The starting design was an 80-residue helical minibinder against an IclR family transcriptional regulator from Lactobacillaceae. All structures and binding effects here were predicted by computation, and none is an experimental finding.

Target sequence: MNDELNKTVINTFKIIDVIANAKDSVGISNLSVAVSLPKTTVFRLISTLKYLNIIFEDKDKKYSLGSTFLKYVNRVKSKNSLVEIALPFMNQFSKKIKETINLGILYNSQVVYLKSIEGENFSLQVKLMPVAPLYCSSMGKIFLATFSEKQLTHYFATCNLDKKTVNTINNETVLRKEVLAIKKEKIAYDNEEAEYGLSCIAVPIIKCNKVVAAISVSGPTSRMQVRGLKQIKMELENTAQKIIKSLHEENIDDLYINEADF

Starting binder: SEAEEMLAELRSQYFALRRGYNEAKKEGDKRIFKNLLRRLTALENVAEEFLKKVKDPRIRREAEELIEKIKSLKEEIENN

Backbone model:
């Protein structure tokens, strides 16, 4: 019975369990002791887990749970999850606009994609990762606009602002100006900042005066601009309002919404 | 037709990546070239699958020309 089990998988989840149950982030030496494995074995496993975004490594080489788990939680049956509430309105949007619509939340200074509905129109833009950085994604900039000055200062002190395109905003002063505009307008744009040929628009989902999620539309820049950004923006905002109204009517205290850390 | 529309979309994606390379080259930012190459490889694969499905000889010829442009751009980036 036990000989049929993969020990590497078991050891991997033992490491995850120790990290999940710790009060604070955990260093490699403490992990090695807790799971009774050599440091070299633990290092190899946590390097893989970090690559997969299952765990997060801070600047002190200590580990906590990564944001990928939030995506898996939404596949668990729940009557009242944010995804279940949003899904019918996202489907309506996708049928009408025919571009991809995304739902995301903020977790560990990243956007976590909870659900994406691809539109009928062809798009080369296939996401390879379940997360996105805040500084160069439309939903990420929606979340940056909710940060206090202390949180924003911490973000810039700890985040690596890699340049992905010539349009990427990788300068703190410029990004702060963009964040101020987003606070006022309640809309964010990604105009080929993450990927050439891809444009995105995002708006917040607000509950009890708090941004609990964001939705975005993404598509090829050529189609987004030819169709008129005004029409796509209006339909995205309308979809957001339907989701907000439904969240209020259902009195959702879904842990996914309440566990989003701002 | 659906084939003509698909070809137009593939061309549009090619021109976006061509423009991205020209802009990155002007700024001398070679860090972006790996991203562009990955995107061009994905576009090439989609274009080749499209070519397998299309029967119209004119559209097939135009798709083949696009694939050659994609390959040529990849070589241009790799040599820079």
């Amino acid at each position: 019975m036990n000989d049929e089990l993969n020990k590497t998988v078991i050891n991997t989840f033992k490491i995850i369990d120790v990290i999940a149950n710790a009060k604070d982030s955990v260093g490699i030496s403490n992990l090695s002791v807790a799971v009774s494995l050599p440091k070299t074995t633990v290092f190899r496993l946590i390097s893989t887990l970090k690559y997969l975004n299952i765990i997060f490594e801070d600047k002190d080489k200590k580990y906590s749970l990564g944001s990928t788990f939030l995506k898996y939680v939404n596949r668990v049956k729940s009557k009242n999850s944010l995804v279940e509430i949003a899904l019918p309105f996202m489907n309506q949007f996708s049928k009408k606009i025919k571009e991809t619509i995304n739902l995301g939340i903020l977790y560990n200074s990243q956007v976590v994609y909870l659900k994406s509905i691809e539109g009928e129109n062809f798009s080369l833009q296939v996401k390879l990762m379940p997360v996105a950085p805040l500084y160069c994604s439309s939903m990420g900039k929606i979340f940056l606009a909710t940060f206090s000055e202390k949180q924003l200062t911490h973000y810039f002190a700890t985040c690596n602002l890699d340049k992905k395109t010539v349009n990427t905003i990788n300068n703190e002063t410029v990004l702060r100006k963009e964040v101020l505009a987003i606070k006022k307008e309640k809309i964010a744009y990604d105009n080929e900042e993450a990927e050439y040929g891809l444009s995105c628009i995002a708006v917040p989902i607000i509950k009890c005066n708090k941004v609990v999620a964001a939705i975005s539309v993404s598509g090829p820049t050529s189609r987004m601009q030819v169709r008129g950004l005004k029409q796509i923006k209006m339909e995205l905002e309308n979809t957001a309002q339907k989701i907000i109204k439904s969240l209020h009517e259902e009195n959702i205290d879904d842990l996914y919404i309440n566990e989003a850390d701002f | 037709s659906e084939a003509e529309e698909m070809l137009a979309e593939l061309r549009s994606q090619y021109f976006a990546l061509r423009r991205g390379y020209n802009e990155a080259k002007k700024e001398g930012d070679k860090r972006i070239f790996k991203n562009l190459l990955r995107r061009l490889t994905a576009l090439e694969n989609v274009a080749e699958e499209f070519l397998k499905k299309v029967k119209d000889p004119r559209i097939r010829r135009e798709a083949e020309e696009l694939i050659e442009k994609i390959k040529s751009l990849k070589e241009e980036i790799e040599n820079n």

Residues numbered above 100 belong to the target, and the rest to the binder. Two binder helices lay across a site made mostly of loops. Met6, Leu10 and Val46 gathered around Phe122, while Ile32 and Leu36 rested against Tyr196. Salt bridges reached Lys163, Glu192, Glu195 and Arg223. Each variant was compared with the parent sequence, the best design up to that point.

## Positions 13 and 39

The first variant had leucine in place of Gln13, which packed against Leu124, and glutamine in place of Arg39, which formed a salt bridge with Glu195. Predicted affinity rose, and both edits were kept. Leu13 only grazed Tyr196 and Gly197. Gln39 hydrogen-bonded to Glu195, retained arginine's bond to the Tyr196 backbone and also packed against that residue. A neutral amide apparently sufficed here, though either edit could explain the gain.

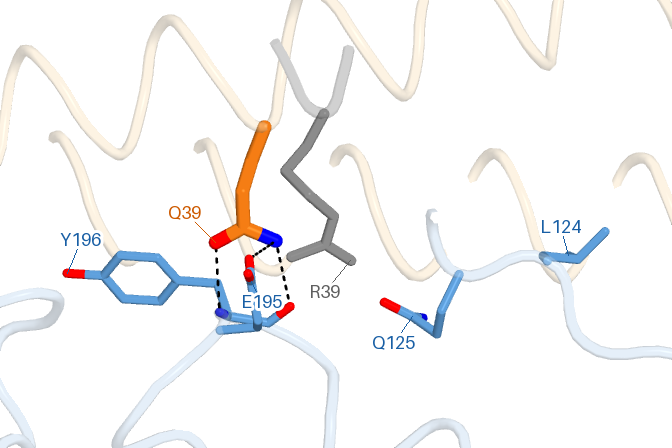
Glutamine in place of Arg39 near Leu124, Gln125, Glu195 and Tyr196, with the old side chain gray, the new one orange and target residues blue. In every panel, a dashed line is a polar contact in that particular model; some don't hold up in repeat predictions, and the text doesn't count them.

## Positions 17 and 38

Asparagine went in place of Leu17, which lay against Tyr196, and histidine in place of Arg38, a salt-bridge partner of Glu195. Computed binding went down sharply, and the complex could not be modelled reliably. Losing a hydrophobic neighbor of the tyrosine ring was a plausible cause, as was losing the charge pair.

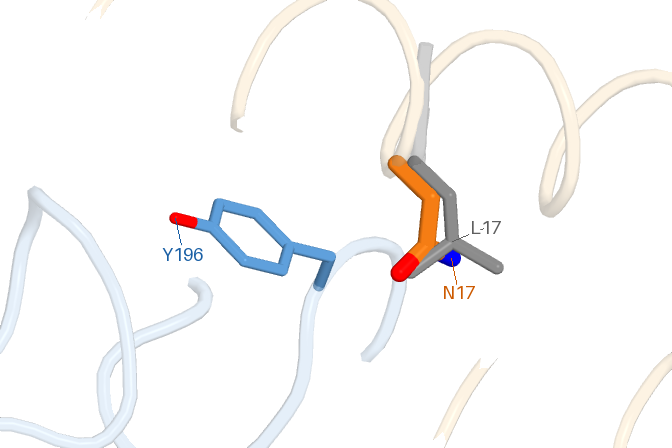
Asparagine in place of Leu17, with the target's Tyr196.

## Positions 10 and 39

This variant put aspartate in place of Leu10, which touched Leu124, and phenylalanine in place of Gln39, the hydrogen-bond partner of Glu195 and Tyr196. Predicted affinity was far lower, with no trustworthy binding arrangement. Aspartate probably suited the hydrophobic patch poorly, and phenylalanine could not supply glutamine's hydrogen bonds.

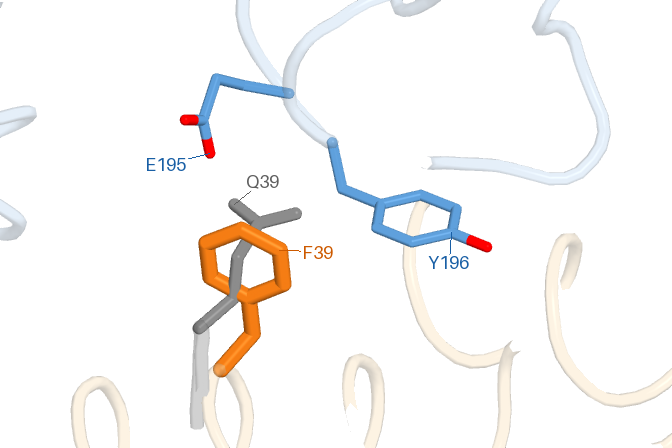
Phenylalanine in place of Gln39, beside Glu195 and Tyr196.

## Positions 32 and 42

Ile32 nestled against Tyr196 and the loop from Lys163 to Val166, while Ala42 just reached Val126. Lysine in place of Ile32, with isoleucine in place of Ala42, was expected to hurt badly. The binder's placement became uncertain, perhaps because a positive charge now occupied a packed position beside two target lysines.

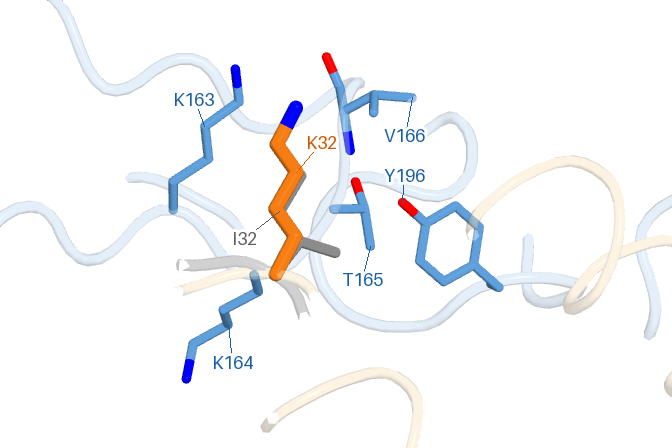
Lysine in place of Ile32, overlaid on the parent's pose with Lys163, Lys164, Thr165, Val166 and Tyr196.

## Positions 6 and 9

Tryptophan went in place of both Met6, which packed on Phe122, and Glu9, which paired with Arg223. Predicted affinity fell. Trp6 contacted Asn121 and Phe122, and Trp9 contacted Pro220, but the added packing may not have repaid the lost salt bridge.

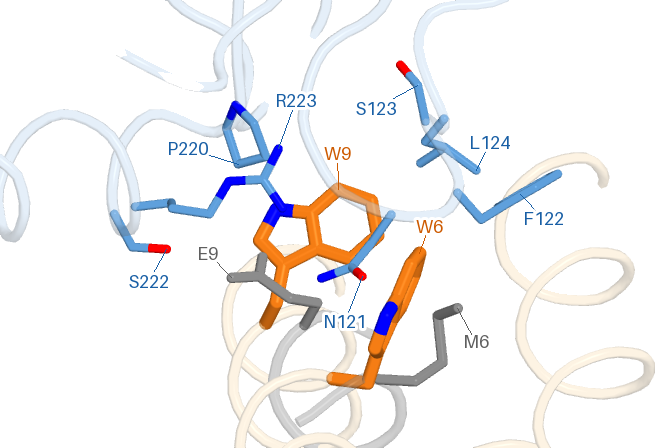
Tryptophans in place of Met6 and Glu9, among Asn121, Phe122, Ser123, Leu124, Pro220, Ser222 and Arg223.

## Positions 6 and 27

Leucine was tried in place of Met6, next to Phe122, and in place of Glu27, which brushed Lys163. Computed binding barely moved, so the parent sequence stayed. Leu6 still packed on Phe122, apparently an adequate hydrophobic substitute, and Leu27 made no lasting contact.

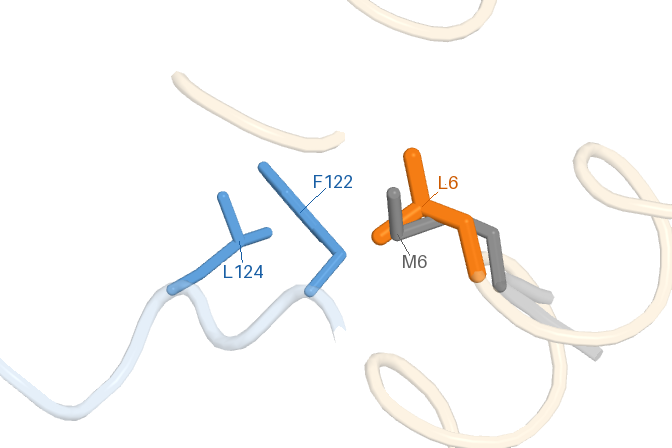
Leucine in place of Met6, with Phe122 and Leu124.

## Positions 2 and 42

Aspartate in place of Glu2 and arginine in place of Ala42 altered residues that lightly touched Phe122 and Val126, respectively. Predicted affinity was about the same, and neither edit was kept. Asp2 had no stable partner, while Arg42 packed on Val126 and formed a salt bridge with Glu195. Such bridges can yield little net benefit because both charges must shed water.

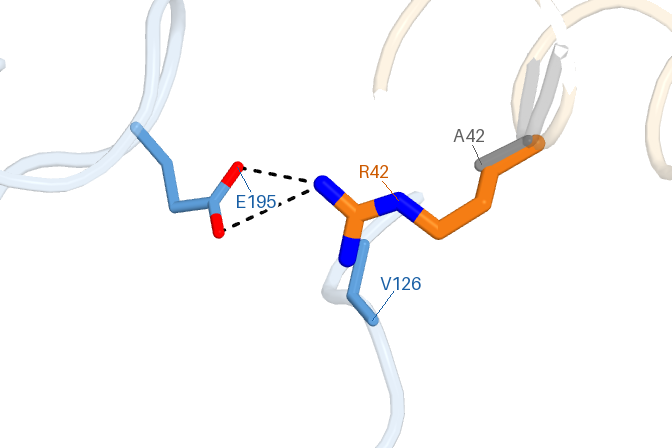
Arginine in place of Ala42, near Val126 and Glu195.

## Positions 12 and 35

Next came asparagine in place of Ser12, which hydrogen-bonded to Ser222, and glutamine in place of Asn35, which packed against Lys164 and bonded to its backbone. Computed binding went up, making this the parent sequence. Asn12 packed against Ser222, and Gln35 bonded to the Ala194 backbone, although Gln39 lost its bond to Glu195. The longer side chains may have spanned the gap better, but their contributions were not separated.

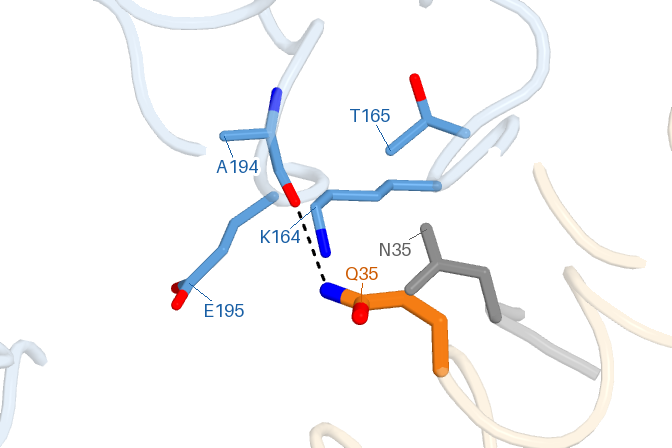
Glutamine in place of Asn35, with Lys164, Thr165, Ala194 and Glu195.

## Positions 6 and 12

This variant carried arginine in place of Met6 and aspartate in place of Asn12, which had rested on Phe122 and Ser222, respectively. The pair was expected to hurt. Arg6 still touched Phe122 but came close to Arg223, suggesting charge repulsion. Asp12 hydrogen-bonded to Ser222, while Glu9 lost its own bond there and Leu10 left Leu124.

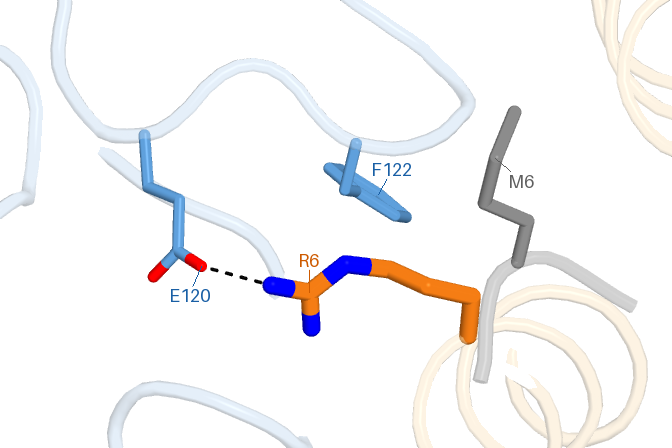
Arginine in place of Met6, near Glu120 and Phe122.

## Positions 15 and 32

Lysine went in place of Phe15, which had no consistent target contact, and valine in place of Ile32, which packed on Lys163, Thr165 and Val166. Predicted affinity was higher, and both edits were carried forward. Val32 sat against Lys163, Lys164 and Thr165, and Gln35 gained contact with Tyr196. The smaller side chain may have fitted the loop better. Lys15 stayed clear of the target but could have contributed indirectly.

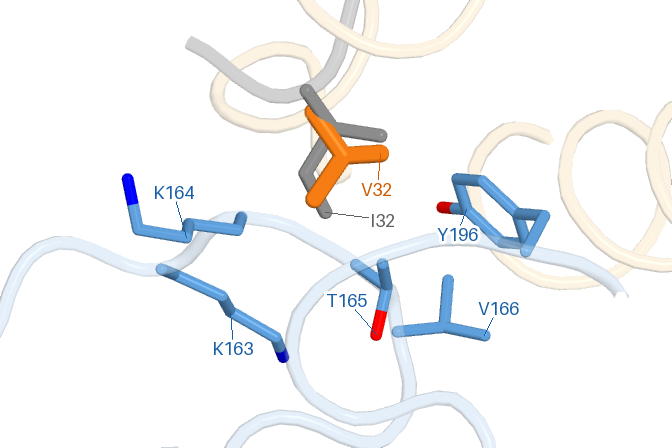
Valine in place of Ile32, with Lys163, Lys164, Thr165, Val166 and Tyr196.

## Positions 36 and 46

Leu36 lay against Tyr196, and Val46 against Leu124. With isoleucine in place of Leu36 and phenylalanine in place of Val46, predicted affinity held roughly steady, and the parent sequence remained. Ile36 kept the tyrosine contact. Phe46 additionally reached Phe122 as Leu10 lost it, possibly an even trade.

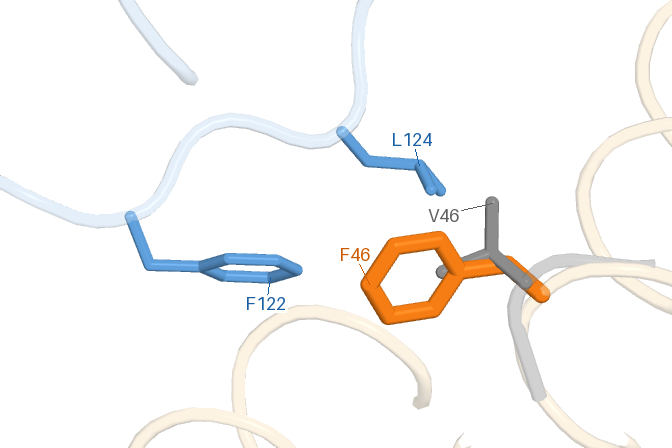
Phenylalanine in place of Val46, beside Phe122 and Leu124.

## Positions 17 and 43

The edits were alanine in place of Leu17, which packed on Tyr196, and tyrosine in place of Leu43, which skimmed Leu124. Predicted affinity fell steeply. Both new residues only grazed Tyr196, and Leu10 lost Phe122. Alanine was probably too short to cover the ring, though the bulkier Tyr43 may also have disturbed the fit.

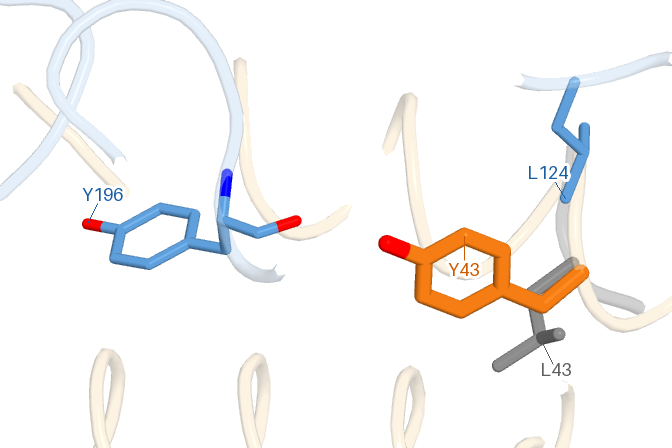
Tyrosine in place of Leu43, with Leu124 and Tyr196.

## Positions 6 and 46

Tyrosine in place of Met6 and methionine in place of Val46 changed side chains lying on Phe122 and Leu124, respectively. Computed binding was essentially unchanged, and the edits were dropped. Both contacts persisted and Met46 also reached Gln125, while Leu10 lost Phe122. This patch seemed to accept several hydrophobic shapes.

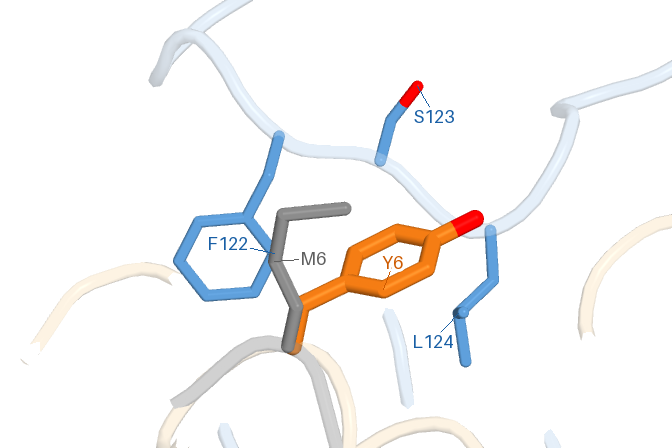
Tyrosine in place of Met6, near Phe122, Ser123 and Leu124.

## Positions 17 and 43 again

Here glutamine stood in place of Leu17, against Tyr196, and methionine in place of Leu43, at the edge of Leu124. Predicted affinity was much lower. Gln17 still packed on Tyr196 and Met43 on Leu124, though Leu10 lost Leu124. Every replacement of Leu17 had accompanied a large loss, suggesting a need for a sizable nonpolar side chain, although it was never edited alone.

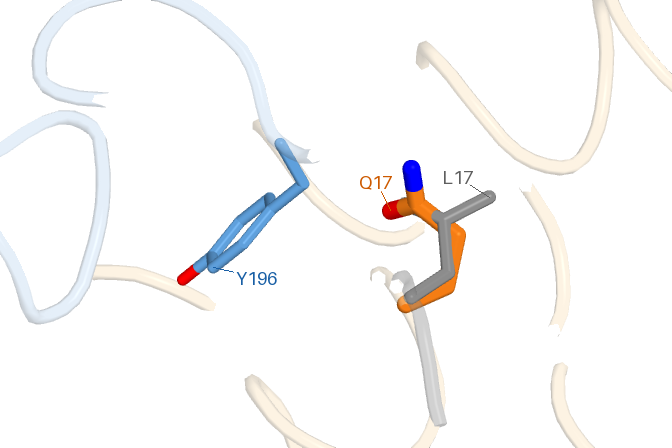
Glutamine in place of Leu17, beside Tyr196.

## Positions 24 and 36

Glutamine went in place of Ala24, which hardly touched Val166, and valine in place of Leu36, a neighbor of Tyr196. Computed binding went down a long way. Gln24 packed on Val166 and Val36 still met Tyr196, so the contacts offered no clear explanation. Glutamine may have crowded the loop, or valine may have left a gap.

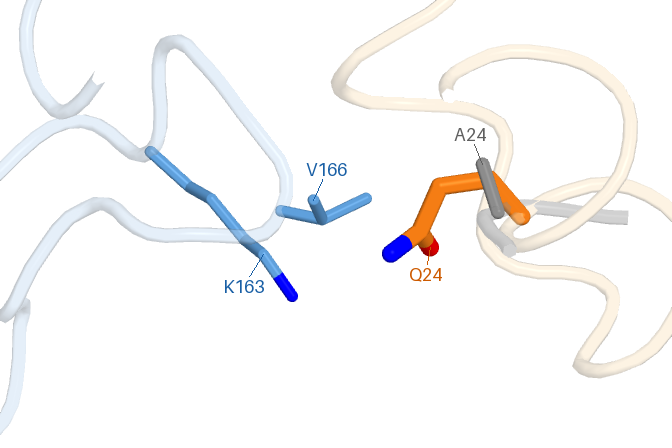
Glutamine in place of Ala24, with Lys163 and Val166.

## Positions 6 and 38

This variant had glutamate in place of Met6, which packed on Phe122, and tryptophan in place of Arg38, which by then had no regular target partner. Predicted affinity fell. Glu6 made no stable contact, Trp38 only brushed Glu195, and Leu10 lost Leu124. Weaker hydrophobic packing was a likely cause, even though Val46 now reached Phe122.

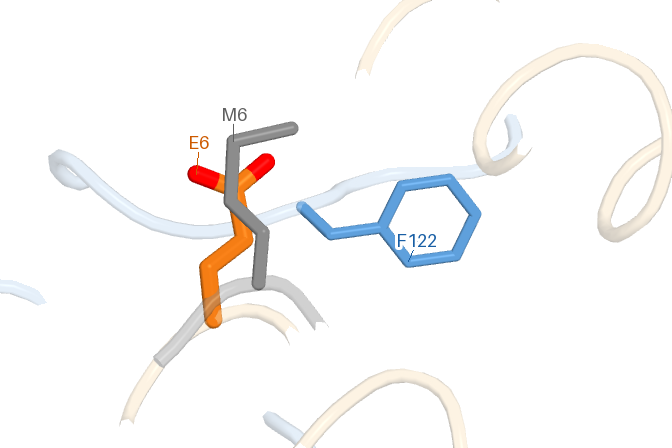
Glutamate in place of Met6, with the target's Phe122.

## The resulting design

The best design carried Asn12, Leu13, Lys15, Val32, Gln35 and Gln39 as its edits. Its predicted affinity was far higher than that of the start, and its interface was modelled with confidence.

Final binder: SEAEEMLAELRNLYKALRRGYNEAKKEGDKRVFKQLLRQLTALENVAEEFLKKVKDPRIRREAEELIEKIKSLKEEIENN

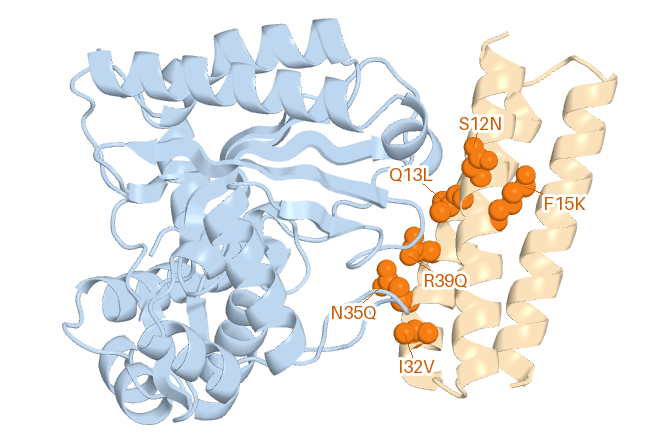
The whole final complex, with the target pale blue, the binder pale orange and side chains that differ from the start as orange spheres.

Since edits came in pairs, preferences at single positions remained inferences. The predictions favored hydrophobic cover in two places: Leu17 and Leu36 against Tyr196, and binder positions 6, 10, 13 and 46 around Phe122 and Leu124. Leucine or tyrosine was tolerated at 6, isoleucine at 36, and phenylalanine or methionine at 46, without clear gain.

Around these patches, the predictions favored a compact valine at 32 against the Lys163 loop, and glutamines at 35 and 39 bonding to the backbones of Ala194 and Tyr196. Asn12 met Ser222, while the acidic Glu9 and Asp29 paired with Arg223 and Lys163. They disfavored variants with charges at 6, 10 or 32, small or polar residues at 17, tryptophans at 6 and 9, phenylalanine at 39, or glutamine at 24 combined with valine at 36.